# A nanobody against ribosomal protein L7ae

The site on 50S ribosomal protein L7ae from a Clostridiales bacterium poses a problem of mixed chemistry. It is largely helical, with small alanine and glycine residues set among aromatic rings and charged side chains. A binder has to cover the nonpolar surface without leaving polar groups buried and unpaired.

Target sequence: MSRNEKIAAYLGFSVKSRKIVYGYESVIATGKRLYLVLCDNELAENSFKKVMRYAEIKQIPVRKMASLSDYFGGKAIKCVGLAEENLASAVVKELNKQSEVGTDE

Starting nanobody (VHH): EVQLVESGGGLVQAGGSLRLSCAASGFTSSNYQMYWYRQAPGKEREWVAAILSDGLTFYADSVKGRFTISRDNSKNTVYLQMNSLKPEDTAVYYCNVLIVLSGGRTEDYWGQGTQVTVSS

In silico complex, binder last:
Amino acid sequence: MSRNEKIAAYLGFSVKSRKIVYGYESVIATGKRLYLVLCDNELAENSFKKVMRYAEIKQIPVRKMASLSDYFGGKAIKCVGLAEENLASAVVKELNKQSEVGTDE
Amino acid sequence: EVQLVESGGGLVQAGGSLRLSCAASGFTSSNYQMYWYRQAPGKEREWVAAILSDGLTFYADSVKGRFTISRDNSKNTVYLQMNSLKPEDTAVYYCNVLIVLSGGRTEDYWGQGTQVTVSS
């Protein structure tokens, strides 16, 4: 199973279990405990800066990745927060295997 | 054609146990996830348990420690062992498969459901 297929499996679970928050505005406003924020590489820079500030304050890891919306049935989703700790750890592990999508900036 | 057939539902007294089965057929991908959902009368369908293609399992808080999901890959069958049943577990239980395709797209298929009734 490829890295992208594993990520799709984990994100699919997050959707079906409702352990996910959609959109940068909802991510920064949520009362839910988040364990990872994923941002599309094409998320607007101002939105990304707001996410990064929120994540720094809350001590939540953030990862950029390509084509995030492809994992959500073509909906224009450029930012999600994952609300399940083991799932978030699994996604980070897969992203770390390919430096192209895993930026620390 | 993808088919999911649930079985093992029935009437049981509170504190009892049931084992649900879901036999899946009609797809060849090994990259699939199996789920149990339930829907009580007048309520929205809710997720209960999941087993991912890599064997990771997850449970809703309301069933943790009482329910166990497992899989027999040789039979393409998923089980839900339900112990210490409570009247609030009464619902139609649905099997669901999420098939992960190349490029990260998914296909979603549902069974017809099996009734579980827990009497006090």

Residues are numbered sequentially along each chain, not by an antibody scheme. All structures and binding changes here come from computation, and none is measured in the lab.

In the starting model, the target's Phe13 is surrounded by binder residues Tyr35, Trp47, Ala50, Leu52 and Phe58. The target's Lys16 forms hydrogen bonds with the binder's Tyr37 and Asn96 and a salt bridge with its Asp108. Each trial makes substitutions in the parent sequence, the best binder so far, and is compared with it.

## Trial 1: F58K + L98I

F58K + L98I gives a large predicted loss. In the parent, Phe58 in CDR2 rests against the target's Phe13 and Glu84, while Leu98 in CDR3 covers target Gly12 and Lys16. The variant cannot be placed with confidence. Lysine trades a ring for a flexible, charged chain and isoleucine moves a branch nearer the backbone, so either could disturb the fit.

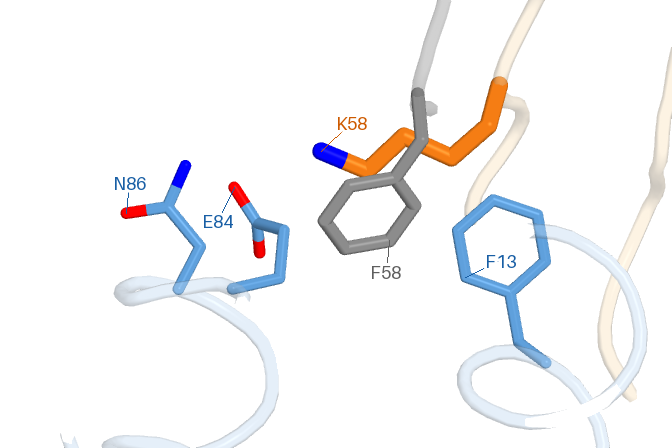
F58K near target Phe13, Glu84 and Asn86, with the old side chain gray, the new one orange and target residues blue. Each close-up shows one of several predicted models, with close polar atoms joined by dashes; a bond that most other predictions lack is treated as absent in the text.

## Trial 2: Q33N + L98F

With Q33N + L98F, predicted binding is sharply reduced. Gln33 in CDR1 touches the target's Ala9 and hydrogen-bonds to its backbone, a reach that the shorter asparagine may lack. Phenylalanine adds bulk where Leu98 meets target Gly12 and Lys16. No reliable arrangement emerges, and this trial alone cannot separate the two substitutions.

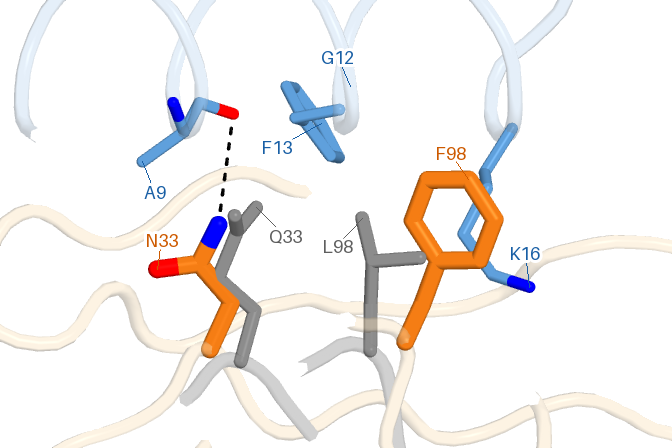
Q33N and L98F with target Ala9, Gly12, Phe13 and Lys16.

## Trial 3: L52Q + S102D

The calculation strongly disfavors L52Q + S102D. Leu52 in CDR2 lies against the target's Tyr10 and Phe13, and Ser102 in CDR3 only grazes target Glu5. The variant's position is uncertain. A polar amide between two rings and a carboxylate near a glutamate are both plausible liabilities.

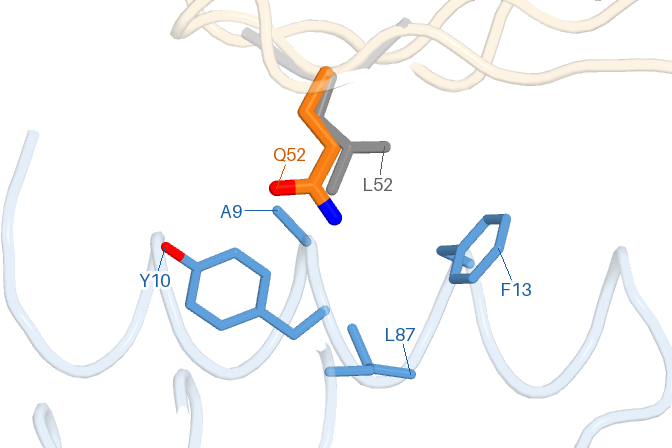
L52Q overlaid on the parent's pose, near target Ala9, Tyr10, Phe13 and Leu87.

## Trial 4: Y35K

Y35K is predicted to be very damaging. Tyr35 in CDR1 hydrogen-bonds to the backbone of the target's Phe13 and presses against both Phe13 and Lys16. With lysine, the model finds no dependable binding mode. Losing the ring and hydroxyl probably matters, and the new positive charge would lie near that of target Lys16.

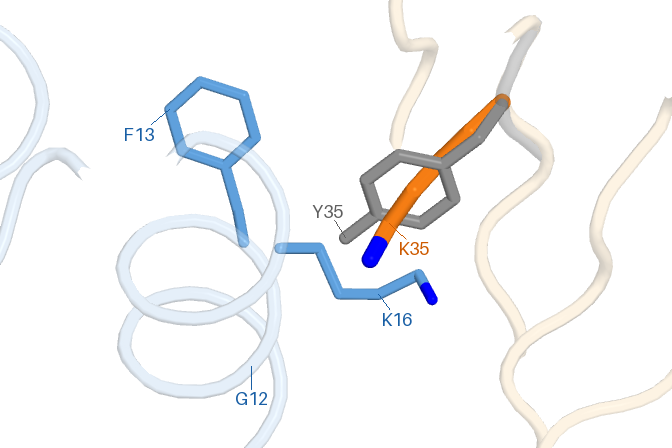
Y35K overlaid on the parent's pose, beside target Gly12, Phe13 and Lys16.

## Trial 5: L98F

Predicted affinity rises with L98F alone. Leu98 touches the target's Gly12 and Lys16, whereas Phe98 contacts just Lys16, whose hydrocarbon stem may suit a flat ring. Elsewhere, binder Phe58 gains target Asn86 and Leu87. The binder also loses the Tyr35 hydrogen bond and the contacts of Ser53 with target Met1 and Val100 with target Glu5, so the benefit may come from a shift of the whole interface.

L98F enters the parent sequence. Its result here points to Q33N as the problem in trial 2, at least in that pairing.

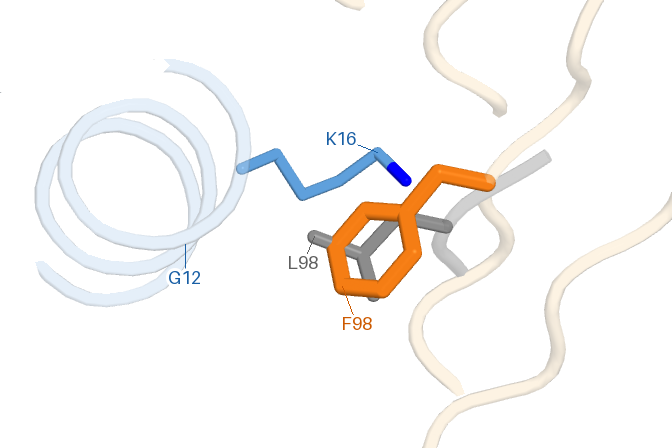
L98F beside target Gly12 and Lys16.

## Trial 6: Y35S + D54L

Y35S + D54L brings a steep predicted loss. Serine is too small to replace the ring of Tyr35 against the target's Phe13 and Lys16, and leucine cannot make the hydrogen bond from Asp54 in CDR2 to target Tyr10. The complex is no longer confidently modelled, and either change could be responsible.

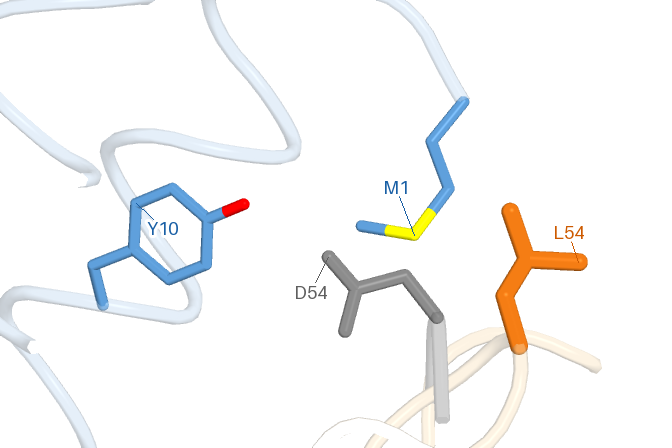
D54L overlaid on the parent's pose, near target Met1 and Tyr10.

## Trial 7: L52K

Predicted affinity falls a long way with L52K. The parent's Leu52 contacts the target's Tyr10 and Phe13, but the lysine variant has no trustworthy placement. Together with the glutamine in trial 3, this suggests that the aromatic patch prefers a nonpolar partner, although only lysine is tested alone.

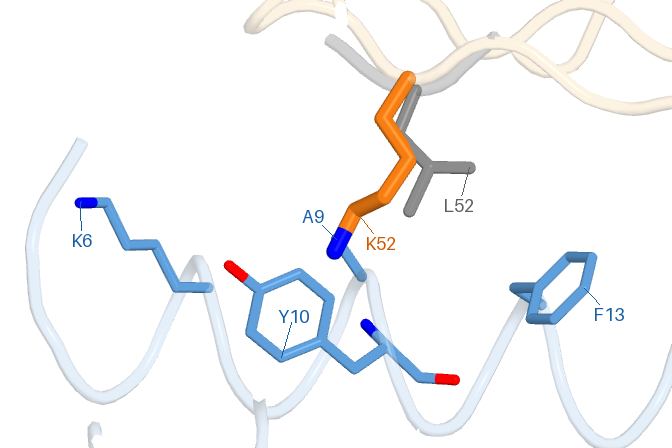
L52K overlaid on the parent's pose, near target Lys6, Ala9, Tyr10 and Phe13.

## Trial 8: S53R

S53R is heavily disfavored by the calculation. Ser53 in CDR2 only brushes the target's Met1, so lost contacts do not explain why the variant lacks a convincing pose. Arginine may be too large for the space, or its charge may sit poorly near target Lys6.

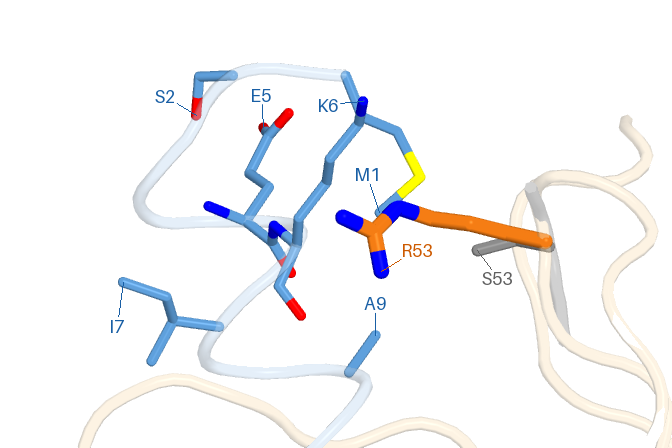
S53R overlaid on the parent's pose, near target Met1, Glu5, Lys6 and Ala9.

## Trial 9: Q33W

With Q33W, predicted binding is greatly reduced. Gln33 supplies a hydrogen bond to the backbone of the target's Ala9, and the tryptophan variant does not settle into a credible complex. A rigid double ring may not fit where the slender amide approaches the helix.

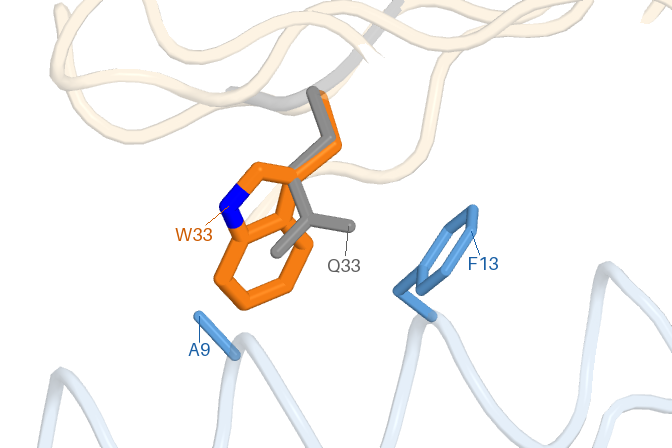
Q33W overlaid on the parent's pose, beside target Ala9 and Phe13.

## Trial 10: L101Y + S102P

L101Y + S102P produces a large predicted gain. Neither of these CDR3 positions holds a steady target contact in the parent. Tyr101 still has none, but Pro102 now lies against the target's Asn4 and Glu5. Binder Val100 picks up target Ala8 and Tyr71, and Tyr35 recovers its hydrogen bond to the Phe13 backbone, while Gln33 loses its bond to the Ala9 backbone.

Proline restricts backbone motion and may hold the loop in a shape that fits the helix. Tyrosine could also influence that shape, so the credit belongs to the pair, and both are carried forward.

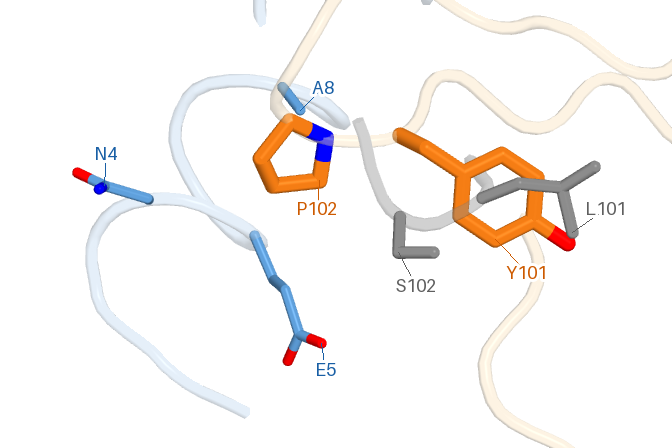
L101Y and S102P near target Asn4, Glu5 and Ala8, with the old binder overlaid on the new pose.

## Trial 11: V100L

V100L is predicted to be advantageous. Val100 in CDR3 contacts the target's Ala8 and Tyr71, and Leu100 keeps both while reaching Leu11 and Gly12. The neighboring binder residue Pro102 also gains target Ala8. One extra carbon appears to let the side chain fill more of this nonpolar hollow. Leu100 joins the parent sequence.

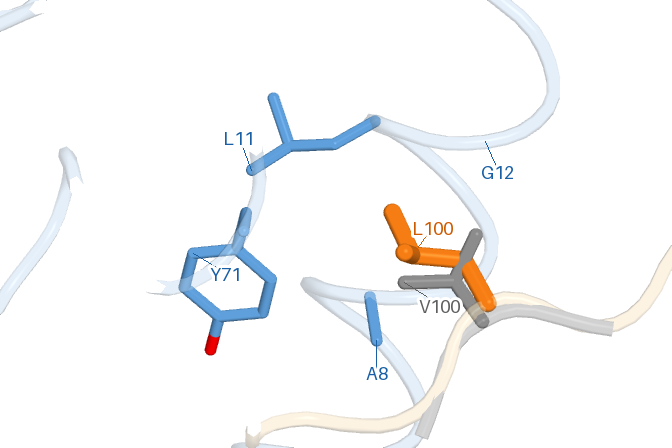
V100L among target Ala8, Leu11, Gly12 and Tyr71.

## Trial 12: F98H + Y101W

For F98H + Y101W, predicted binding is much reduced. Phe98 by now covers the target's Gly12 as well as Lys16, and histidine keeps only Lys16. Tyr101 skims target Ala8 and Tyr71, while tryptophan makes no lasting contact. Binder Leu100 loses target Leu11 and Gly12, and the Tyr35 hydrogen bond disappears.

A salt bridge from binder Glu44 to target Arg18 and a contact from binder Leu52 to target Phe13 do not compensate. CDR3 seems less well seated, though either substitution could be the cause.

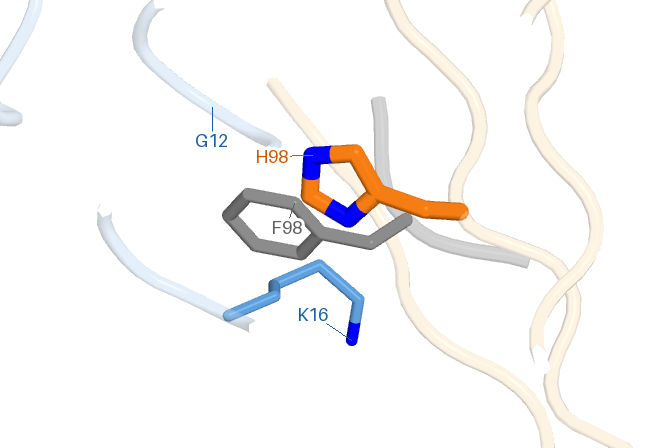
F98H beside target Gly12 and Lys16.

## Trial 13: F98L + P102R

The calculation firmly disfavors F98L + P102R. Leucine removes the ring over the target's Gly12 and Lys16, reversing trial 5. Arginine replaces the compact proline that meets target Asn4, Glu5 and Ala8. Although it could in principle pair with Glu5, no well-defined complex results. Lost packing and a more flexible loop may both contribute.

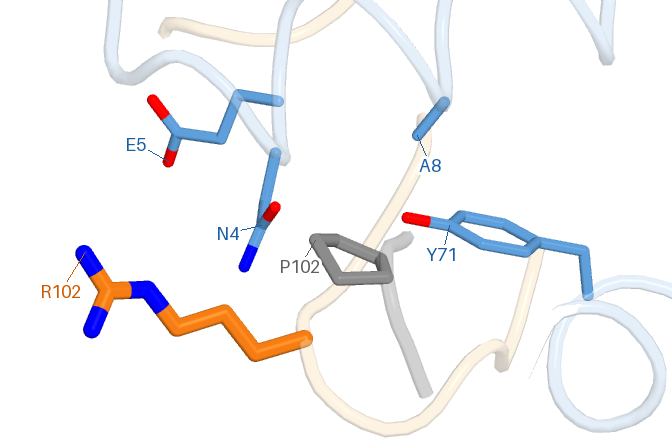
P102R overlaid on the parent's pose, near target Asn4, Glu5, Ala8 and Tyr71.

## Trial 14: Y35M + F58T

Predicted affinity drops steeply with Y35M + F58T. Met35 retains the target's Lys16 but loses both the packing and the hydrogen bond that tyrosine makes with Phe13. Thr58 keeps target Phe13 and Glu84 but falls short of Asn86 and Leu87. Binder Gln33 also leaves target Ala9, and binder Asn96 loses its bond to Lys16. Removing two rings together appears to loosen the interface well beyond the substituted positions.

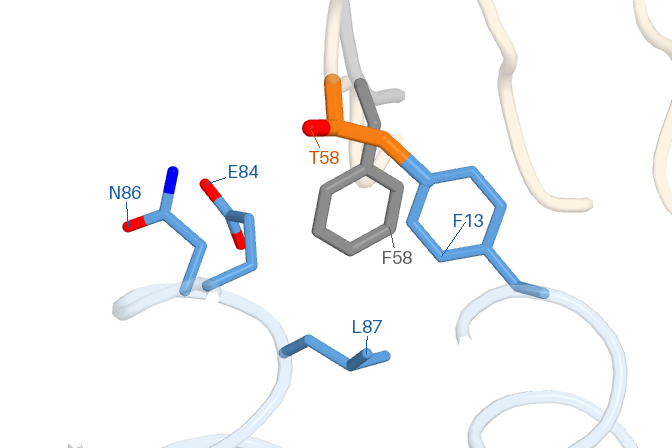
F58T near target Phe13, Glu84, Asn86 and Leu87.

## Trial 15: Q33K

Q33K leads to a large predicted loss. Lysine touches the target's Ala9 just as glutamine does, so the contacts do not account for the result. The cost may lie in confining a charge against the helix. With asparagine and tryptophan also faring poorly, position 33 seems sensitive to both shape and charge.

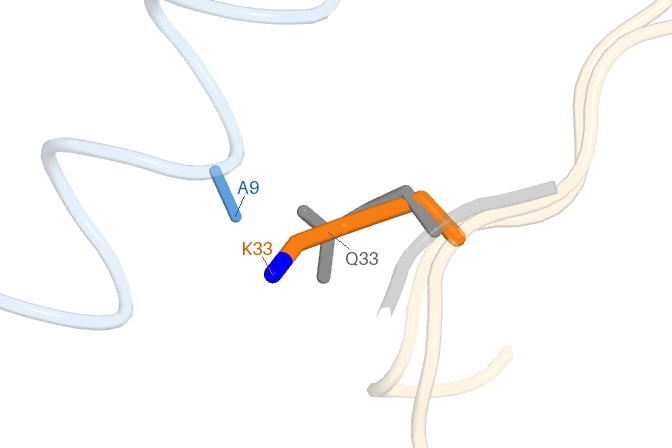
Q33K beside target Ala9.

## Trial 16: L56G + F98H

L56G + F98H is predicted to be highly damaging. Glycine removes the CDR2 side chain that leans on the target's Tyr10, and histidine puts a smaller, more polar ring over target Gly12 and Lys16. The variant's binding mode is unresolved. Both His98 variants fare badly, but each carries a second substitution, so histidine's own effect remains uncertain.

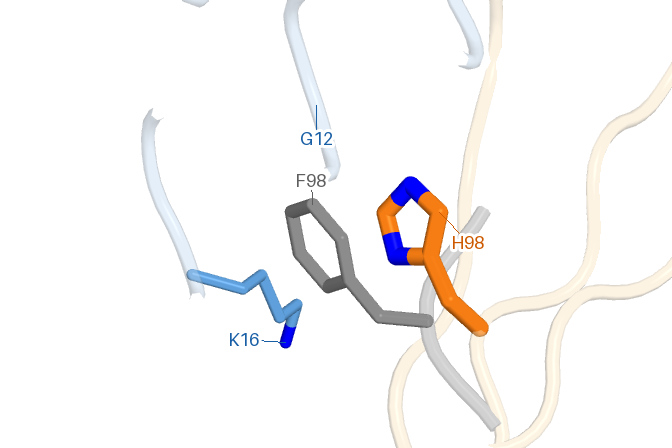
F98H with target Gly12 and Lys16.

## The resulting design and the target's preferences

The best design is the one from trial 11, carrying L98F + V100L + L101Y + S102P, all in CDR3. Its interface is confidently modelled, and its predicted binding is much improved over the start.

Final sequence: EVQLVESGGGLVQAGGSLRLSCAASGFTSSNYQMYWYRQAPGKEREWVAAILSDGLTFYADSVKGRFTISRDNSKNTVYLQMNSLKPEDTAVYYCNVFILYPGGRTEDYWGQGTQVTVSS

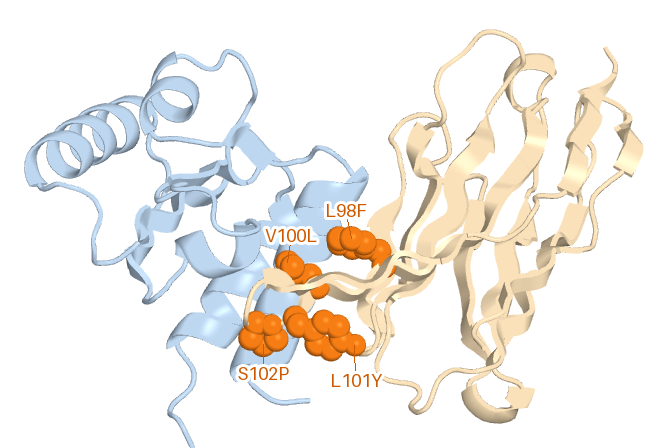
The whole final complex, with the target pale blue, the binder pale orange and side chains that differ from the start as orange spheres.

The predictions favor aromatic and nonpolar cover for the target's Tyr10 and Phe13. The binder's Tyr35, Trp47, Ala50 and Phe58 surround Phe13, with Tyr35 also bonding to its backbone. Binder Leu52 and Leu56 rest on Tyr10, and Asp54 hydrogen-bonds to it.

The target's Lys16 is met by both kinds of chemistry: a phenylalanine ring at binder position 98, hydrogen bonds from Tyr37 and Asn96, and a salt bridge from Asp108. Those three polar partners, like Trp47 and Ala50, are never varied, so their importance rests on the modelled contacts alone.

Along CDR3, the calculation prefers leucine to valine at position 100, in the hollow formed by target Ala8, Leu11, Gly12 and Tyr71. It also favors the Tyr101 and Pro102 pair, with the proline against the start of the helix.

The predictions argue against lysine at binder positions 33, 35 and 52, arginine at 53, and tryptophan at 33, where glutamine outperforms every alternative tried. Paired substitutions add more tentative warnings against giving up the ring at 58, the phenylalanine at 98 or the proline at 102. Overall, they favor keeping the CDR1 and CDR2 contacts intact while fitting CDR3 more closely to the helix with nonpolar side chains.